Substitutions in a minibinder against the ribonuclease P protein

Target, the ribonuclease P protein component from Actinomycetes: MLPTRHRMTKSSEFRQTVKRGVRTTHADLVIHLRRGCPDSACEQVEGPKVGLIVGKSVGGAVVRHRVSRRLRHAAAELLPKLEPVDRMVIRALPSSSTALSASLRQQLRDGIDRSARRQEPAAERQR

Starting design, a minibinder of 77 residues: QKFNPSGYYESEVGLVFYLGQYVTENGKRYEVDIIYDRNKRIYRAFAKDKDEEVVADATSKSSTAQAVFEKIIAKLQ

Predicted structure:
Amino acid sequence: MLPTRHRMTKSSEFRQTVKRGVRTTHADLVIHLRRGCPDSACEQVEGPKVGLIVGKSVGGAVVRHRVSRRLRHAAAELLPKLEPVDRMVIRALPSSSTALSASLRQQLRDGIDRSARRQEPAAERQR
Amino acid sequence: QKFNPSGYYESEVGLVFYLGQYVTENGKRYEVDIIYDRNKRIYRAFAKDKDEEVVADATSKSSTAQAVFEKIIAKLQ
């Protein structure tokens, strides 16, 4: 289960993560990952933050709670891949209600890996 | 053009997220994200190009996401 200190609770963090983060789209998830700004003072007090968007398109309340629980579990397992400056928003697509937990975890891992590569400094990527 | 979101999403912090796209007559694609803040009753929209760069944003206090979508596509011409 994702520790409370790593749960995103501020609407401004949700908005900035969606606005400024890299979006990756998967079969059952859309992932927004913002890796902090290396050239500015970033608040690093509590480590990475993960937020969930599991809306009515996923299903009724029981289904949404189940999907949320499974995504929080997957995010907790993948915390070692995140840096303290990372902010991640996971959006559950309607099909996530029938996806296997292993599939959701792999999609999340892939999203983190792809986003990290795309957020490398441009000078290091350009050859 | 009509806004055709992939669905309505709501976070625990009172935000509703809409995913969309805008394709120009020349076929250029932008990802358009719209966020409705239920507490402040305001829509915020932003468009990203293929490199994930925000190239436009807009806001609207209208009761519909369509209004802010129309504002943002006007900026992408």
């Amino acid at each position: 289960m994702l520790p409370t200190r790593h749960r995103m609770t501020k609407s401004s963090e949700f908005r900035q993560t969606v606005k400024r983060g890299v979006r990756t789209t998967h079969a059952d998830l859309v992932i927004h990952l913002r890796r902090g700004c290396p050239d500015s003072a970033c608040e690093q007090v509590e480590g990475p933050k993960v937020g969930l968007i599991v809306g009515k398109s996923v299903g009724g309340a029981v289904v949404r709670h189940r999907v949320s629980r499974r995504l929080r579990h997957a995010a907790a397992e993948l915390l070692p891949k995140l840096e303290p400056v990372d902010r991640m928003v996971i959006r559950a697509l309607p099909s996530s209600s029938t996806a296997l937990s292993a599939s959701l975890r792999q999609q999340l891992r892939d999203g983190i890996d792809r986003s990290a590569r795309r957020q490398e400094p441009a000078a290091e990527r350009q050859r | 053009q009509k806004f055709n979101p992939s669905g309505y999403y709501e976070s625990e912090v009172g935000l509703v997220f809409y995913l969309g796209q805008y394709v120009t007559e020349n076929g250029k694609r932008y990802e358009v994200d719209i966020i409705y803040d239920r507490n402040k009753r305001i829509y915020r929209a932003f468009a990203k190009d293929k490199d994930e760069e925000v190239v436009a944003d807009a806001t609207s206090k209208s009761s519909t996401a369509q209004a802010v979508f129309e504002k943002i596509i006007a900026k992408l011409q």

The site centred on a hydrophobic patch formed by target Phe14 and Val18, on a helix, and Ile53, on a neighbouring strand. Around it lay the target's basic Arg15, Lys19, Arg23, Arg72 and Arg91. The starting design covered this surface with a β-sheet and its loops.

All structures and outcomes here were computed from predicted interfaces, and none was measured. Each trial was made on the baseline, meaning the best design up to that point, and compared with it.

1. Phe46Val/Asp51Ser, placed in the starting design, seemed unfavorable to predicted binding. Binder Phe46, on strand 5, had rested against target Val18 and Lys19, while Asp51, in a binder loop, only grazed target Arg118. The variant could not be placed reliably on the target. A short valine may have failed to reach the helix as the ring did, although the two substitutions were not tested apart.

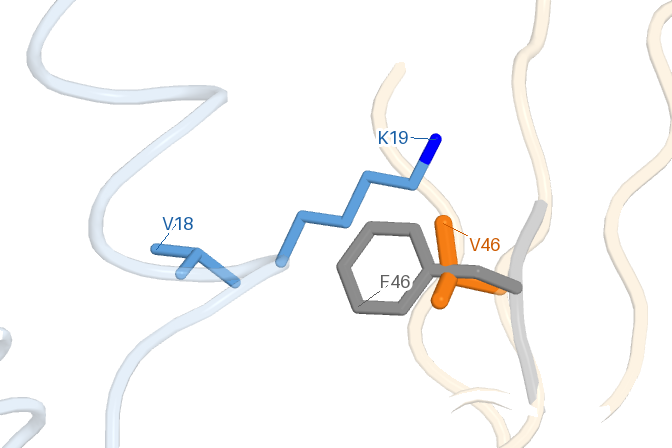
Phe46Val overlaid on the baseline pose near target Val18 and Lys19, with the old side chain gray, the new one orange and target residues blue. Only one of the repeated predictions is pictured each time, with dashes for its possible hydrogen bonds; the text follows the consensus of the predictions, so the two can differ.

2. The computed binding verdict for Phe46Tyr was that it worsened the design. The substitution kept an aromatic ring at the position facing target Val18 and Lys19 and added only a hydroxyl, yet no dependable pose emerged. The position may be sensitive to both shape and polarity, since a hydroxyl needs extra room and is costly to bury without a partner.

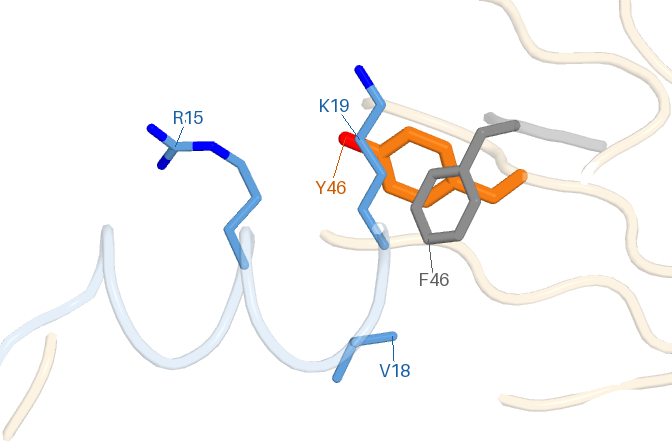
Phe46Tyr beside target Arg15, Val18 and Lys19.

3. In silico, the Lys50Tyr variant's affinity declined relative to the baseline. Binder Lys50 sat in a loop and made only marginal contact with target Arg118. The variant's placement was uncertain, and so slight an original contact did not explain the decline.

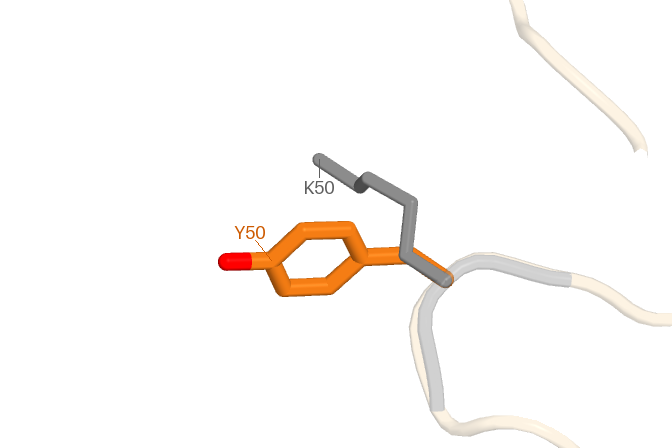
Lys50Tyr overlaid on the baseline pose, with no target residue near enough to draw.

4. Following Phe17Met/Glu31Phe, the modelled complex was less stable. Binder Phe17, on strand 2, had covered target Phe14, Val18 and Ile53, and binder Glu31, on strand 4, had formed a salt bridge with target Arg23. No clear binding mode was found for the variant. Exchanging a rigid ring for a flexible chain over the hydrophobic patch could have been responsible, as could removing the charge opposite Arg23.

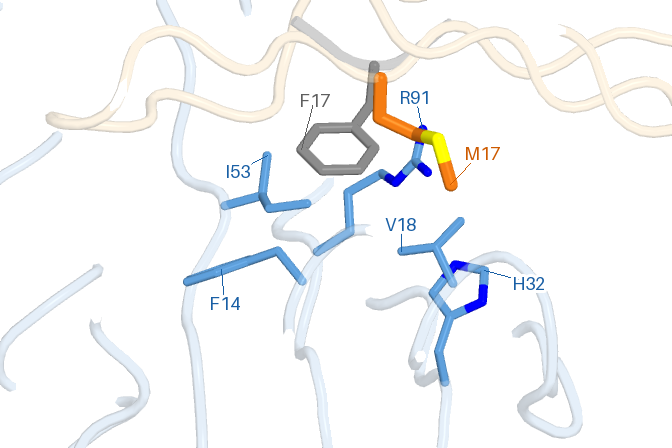
Phe17Met overlaid on the baseline pose among target Phe14, Val18, His32, Ile53 and Arg91.

5. Arg44Tyr appeared favorable to predicted binding. Binder Arg44, on strand 5, had held a positive charge close to target Arg15, whereas the tyrosine packed against that residue. The gain probably came from replacing repulsion with a neutral ring, a good partner for an arginine side chain. It came despite losses elsewhere: binder Asp33 gave up its salt bridge to target Arg23, Ile35 its contact with target Val18, and Lys48 its hydrogen bond to the backbone of target Gly21. This variant became the baseline.

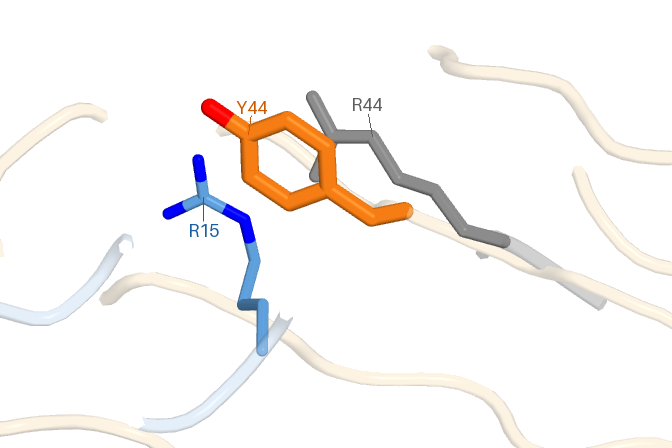
Arg44Tyr beside target Arg15.

6. For Asp37Pro, the verdict was much worse predicted binding. In the baseline, binder Asp37 on strand 4 was hydrogen-bonded to target Ser11. The variant had no trustworthy pose. Proline cannot make that side-chain bond and also lacks the backbone NH used in strand pairing, so it may have disturbed the binder's sheet as well.

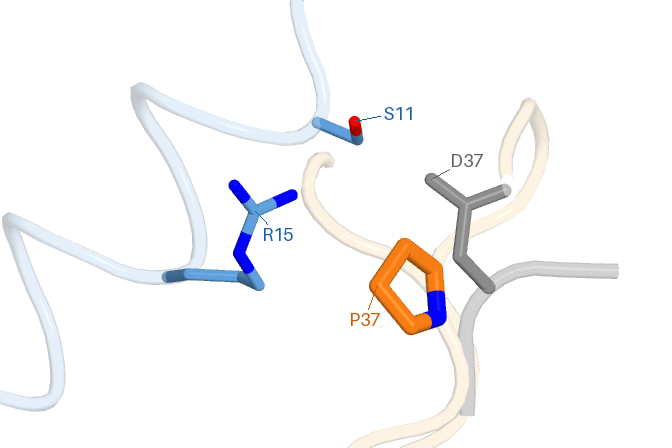
Asp37Pro overlaid on the baseline pose near target Ser11 and Arg15.

7. The computed affinity of Asp37Lys/Glu52Trp fell below that of the baseline. Binder Asp37 had bonded to target Ser11, and Glu52, in a binder loop, had formed a salt bridge with target Arg23. The new contacts could not be assigned. Removing two acids and adding a lysine plausibly suited this basic surface poorly, but the share of each substitution was unknown.

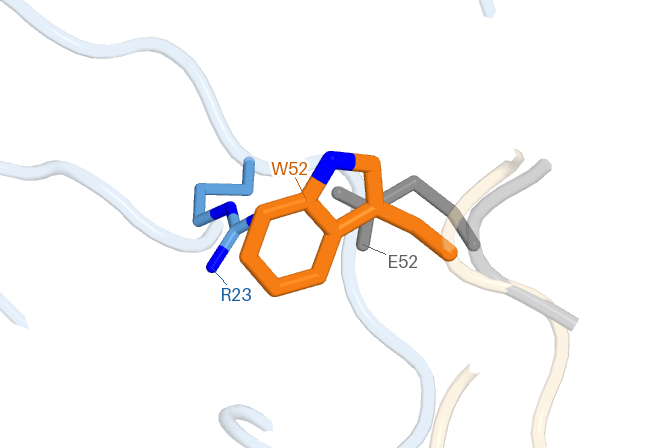
Glu52Trp overlaid on the baseline pose near target Arg23.

8. After Ser11Thr, the complex was predicted to be far more stable. This binder loop residue lay against target Phe14 both before and after, and binder Tyr9 gained a hydrogen bond to target Arg91. Threonine keeps the hydroxyl and adds a methyl group, which may have fitted the hydrophobic patch better or steadied the loop. Thr11 was carried forward with Tyr44.

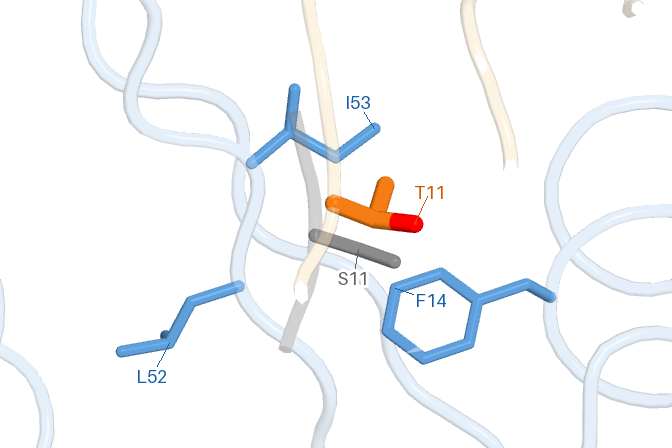
Ser11Thr beside target Phe14, Leu52 and Ile53.

9. Placed in the baseline, Tyr44Lys/Lys48Ala seemed strongly unfavorable to modelled binding. Binder Tyr44 had leaned on target Arg15. Binder Lys48, also on strand 5, had packed against target Lys19 and hydrogen-bonded to the backbone of Val18 and Lys19. The variant found no convincing position. Lysine at 44 presumably restored the repulsion with Arg15, while alanine at 48 had no side-chain donor for the target backbone.

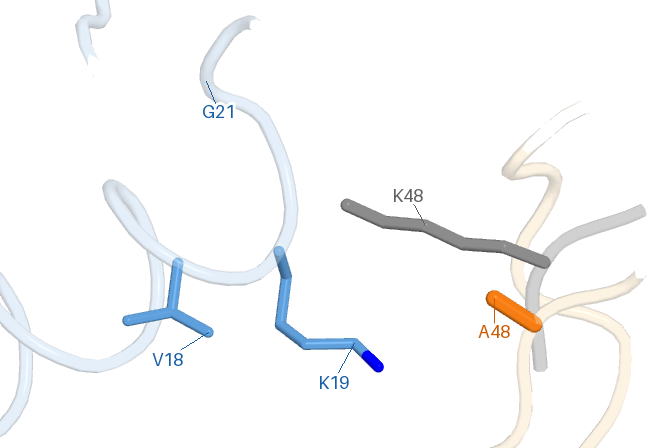
Lys48Ala beside target Val18, Lys19 and Gly21.

10. The verdict on Val13Asp was a large loss of predicted binding. Binder Val13, in a loop, had nestled against target Thr9, Ser11 and Phe14, and the variant's pose was unresolved. A carboxylate is costly to strip of water beside an aromatic ring, which may explain why an acid fared poorly here even on a basic target.

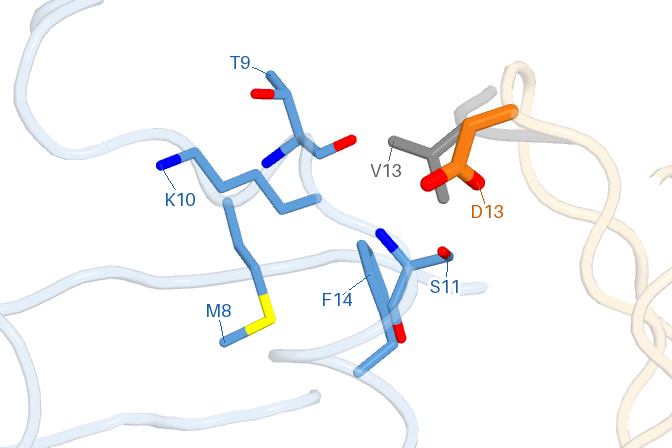
Val13Asp among target Met8, Thr9, Lys10, Ser11 and Phe14.

11. In silico, the affinity of Leu19Asp/Asp37Thr dropped far below the baseline. Both binder positions had made only light contact, Leu19 on strand 2 with target Arg91, and Asp37 with target Ser11 and Arg15. No reliable complex was obtained, and those contacts did not account for so large a drop. Aspartate's poor fit to β-strands was one possible contributor.

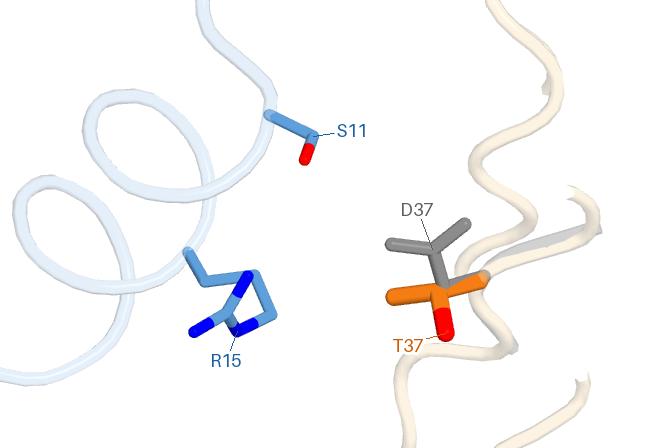
Asp37Thr overlaid on the baseline pose near target Ser11 and Arg15.

12. With Tyr44Arg/Glu52Tyr, the modelled complex was much less stable. The substitutions removed the binder's ring beside target Arg15 and its acid opposite target Arg23, and left the binding mode in doubt. The first reversed the favorable change of trial 5, so renewed repulsion probably contributed. The effect of Glu52Tyr was not isolated.

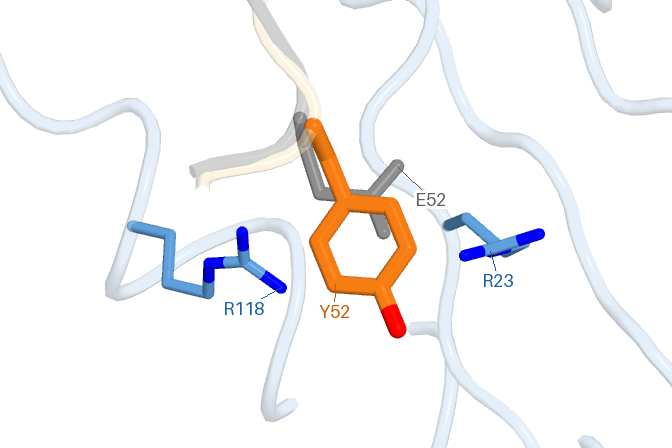
Glu52Tyr overlaid on the baseline pose near target Arg23 and Arg118.

13. Tyr8Glu/Glu25Val appeared strongly favorable to predicted binding. Binder Tyr8, on strand 1, had made no lasting contact, but Glu8 packed against target Lys56 and formed both a salt bridge and a backbone-to-backbone hydrogen bond with it. Binder Glu10 gained a backbone bond with target Val54, and binder Tyr9 settled against target Val54 and Gly55 while losing its hydrogen bond to Arg91. This suggested that the charge pair helped strand 1 align with the target strand. Binder position 25, on strand 3, did not engage the target in either form, though an indirect effect was not excluded. Both substitutions joined the baseline.

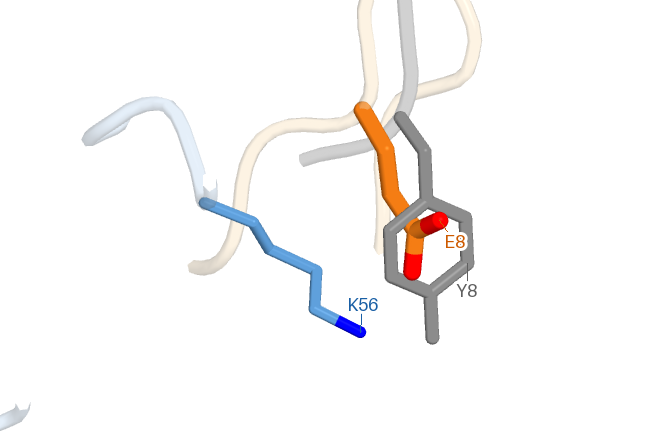
Tyr8Glu beside target Lys56.

14. For Ile35Tyr/Tyr44Gln, the computed verdict was sharply worsened binding. Binder Ile35, on strand 4, had contacted target Arg15, and the tyrosine reached Val18 as well. Binder Gln44 hydrogen-bonded to Arg15 where the ring had packed, and binder Leu15 traded its contact with target Phe14 for one with Arg15. The new contacts did not compensate, perhaps because an exposed hydrogen bond was worth less than the lost packing.

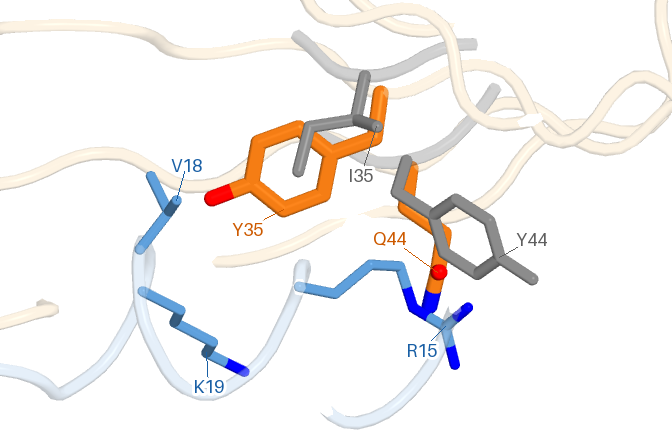
Ile35Tyr/Tyr44Gln beside target Arg15, Val18 and Lys19.

15. The predicted affinity of Glu8Ser/Leu19Phe declined steeply from the baseline. Binder Phe19 touched target Val18 and Ile53 in addition to Arg91, which leucine had already reached. Binder Ser8, however, kept none of the glutamate's interactions with target Lys56. Binder Tyr9 lost contact with target Val54, and binder Glu10 lost its backbone bond to Val54 and its packing against Lys56. The loss of strand pairing probably outweighed any benefit of the larger ring.

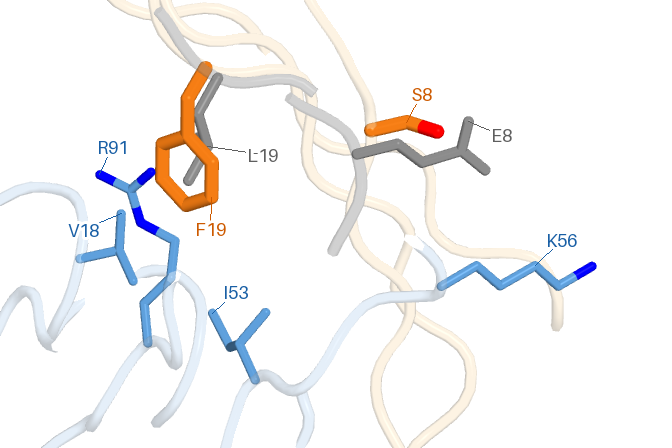
Glu8Ser/Leu19Phe with target Val18, Ile53, Lys56 and Arg91.

16. Following Asp37Pro/Tyr44Asn, the computed complex was far less stable. Binder Asp37 had only brushed target Ser11 and Arg15, while Tyr44 had lain against Arg15. The variant gave no well-defined pose. The proline alone had been very costly in trial 6 and may have been enough here too, so the effect of asparagine could not be judged.

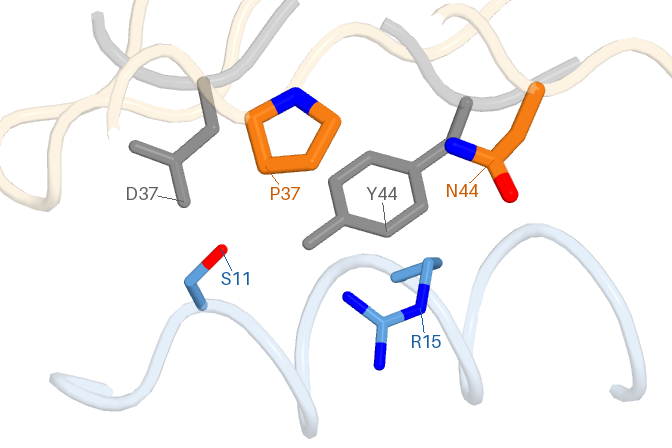
Asp37Pro/Tyr44Asn beside target Ser11 and Arg15.

17. Phe17Val, placed in the baseline, seemed highly unfavorable to predicted binding. Binder Phe17 had spanned target Phe14, Val18 and Ile53, but valine reached only Ile53. Binder Glu8 also lost its backbone bond, packing and salt bridge with target Lys56. Binder Ile35 gained contact with target Val18 and Asp37 a hydrogen bond to target Ser11, without making up the difference. The ring apparently both filled the patch and held the binder in position for strand pairing.

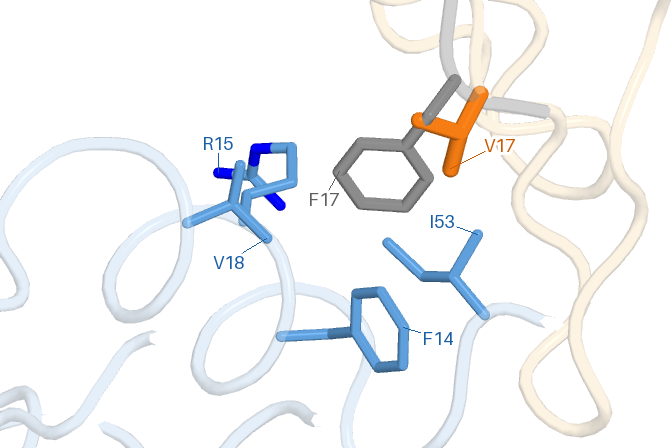
Phe17Val among target Phe14, Arg15, Val18 and Ile53.

The best design was that of trial 13, carrying Tyr8Glu/Ser11Thr/Glu25Val/Arg44Tyr. It ranked far above the start, and its interface was predicted with confidence.

Final sequence: QKFNPSGEYETEVGLVFYLGQYVTVNGKRYEVDIIYDRNKRIYYAFAKDKDEEVVADATSKSSTAQAVFEKIIAKLQ

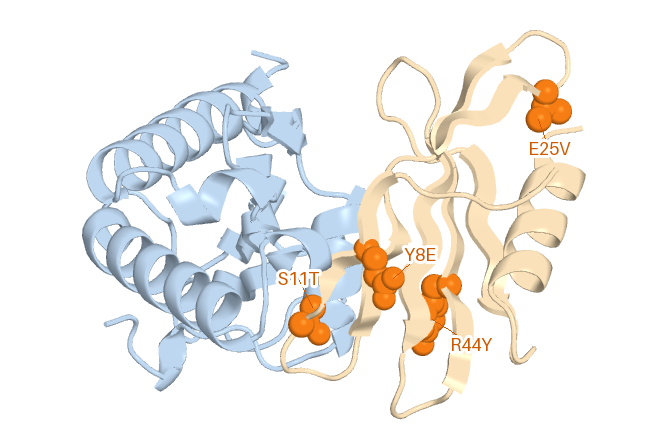
The whole final complex, with the target pale blue, the binder pale orange and the side chains that differ from the start as orange spheres.

For this target, the predictions favored a nonpolar centre over target Phe14, Val18 and Ile53. On the binder, that meant phenylalanine at 17 and 46, valine at 13 and threonine at 11. At the edge, they favored backbone pairing of binder residues 8 and 10 with target Lys56 and Val54, with an acid at 8 to meet the lysine and Tyr9 packed alongside. Near target Arg15, the preferred residue at binder position 44 was a neutral aromatic, tyrosine. The best design also kept binder Glu31 and Glu52 opposite target Arg23, Leu19 against target Arg91, and Lys48 bonded to the target helix backbone, although these were only changed in paired substitutions.

The predictions disfavored a positive charge at binder position 44, a small side chain at 17, an acid at 13, an added hydroxyl at 46, proline at 37 and, for unclear reasons, tyrosine at 50. Variants that gained contacts while giving up central packing or strand pairing ranked much lower.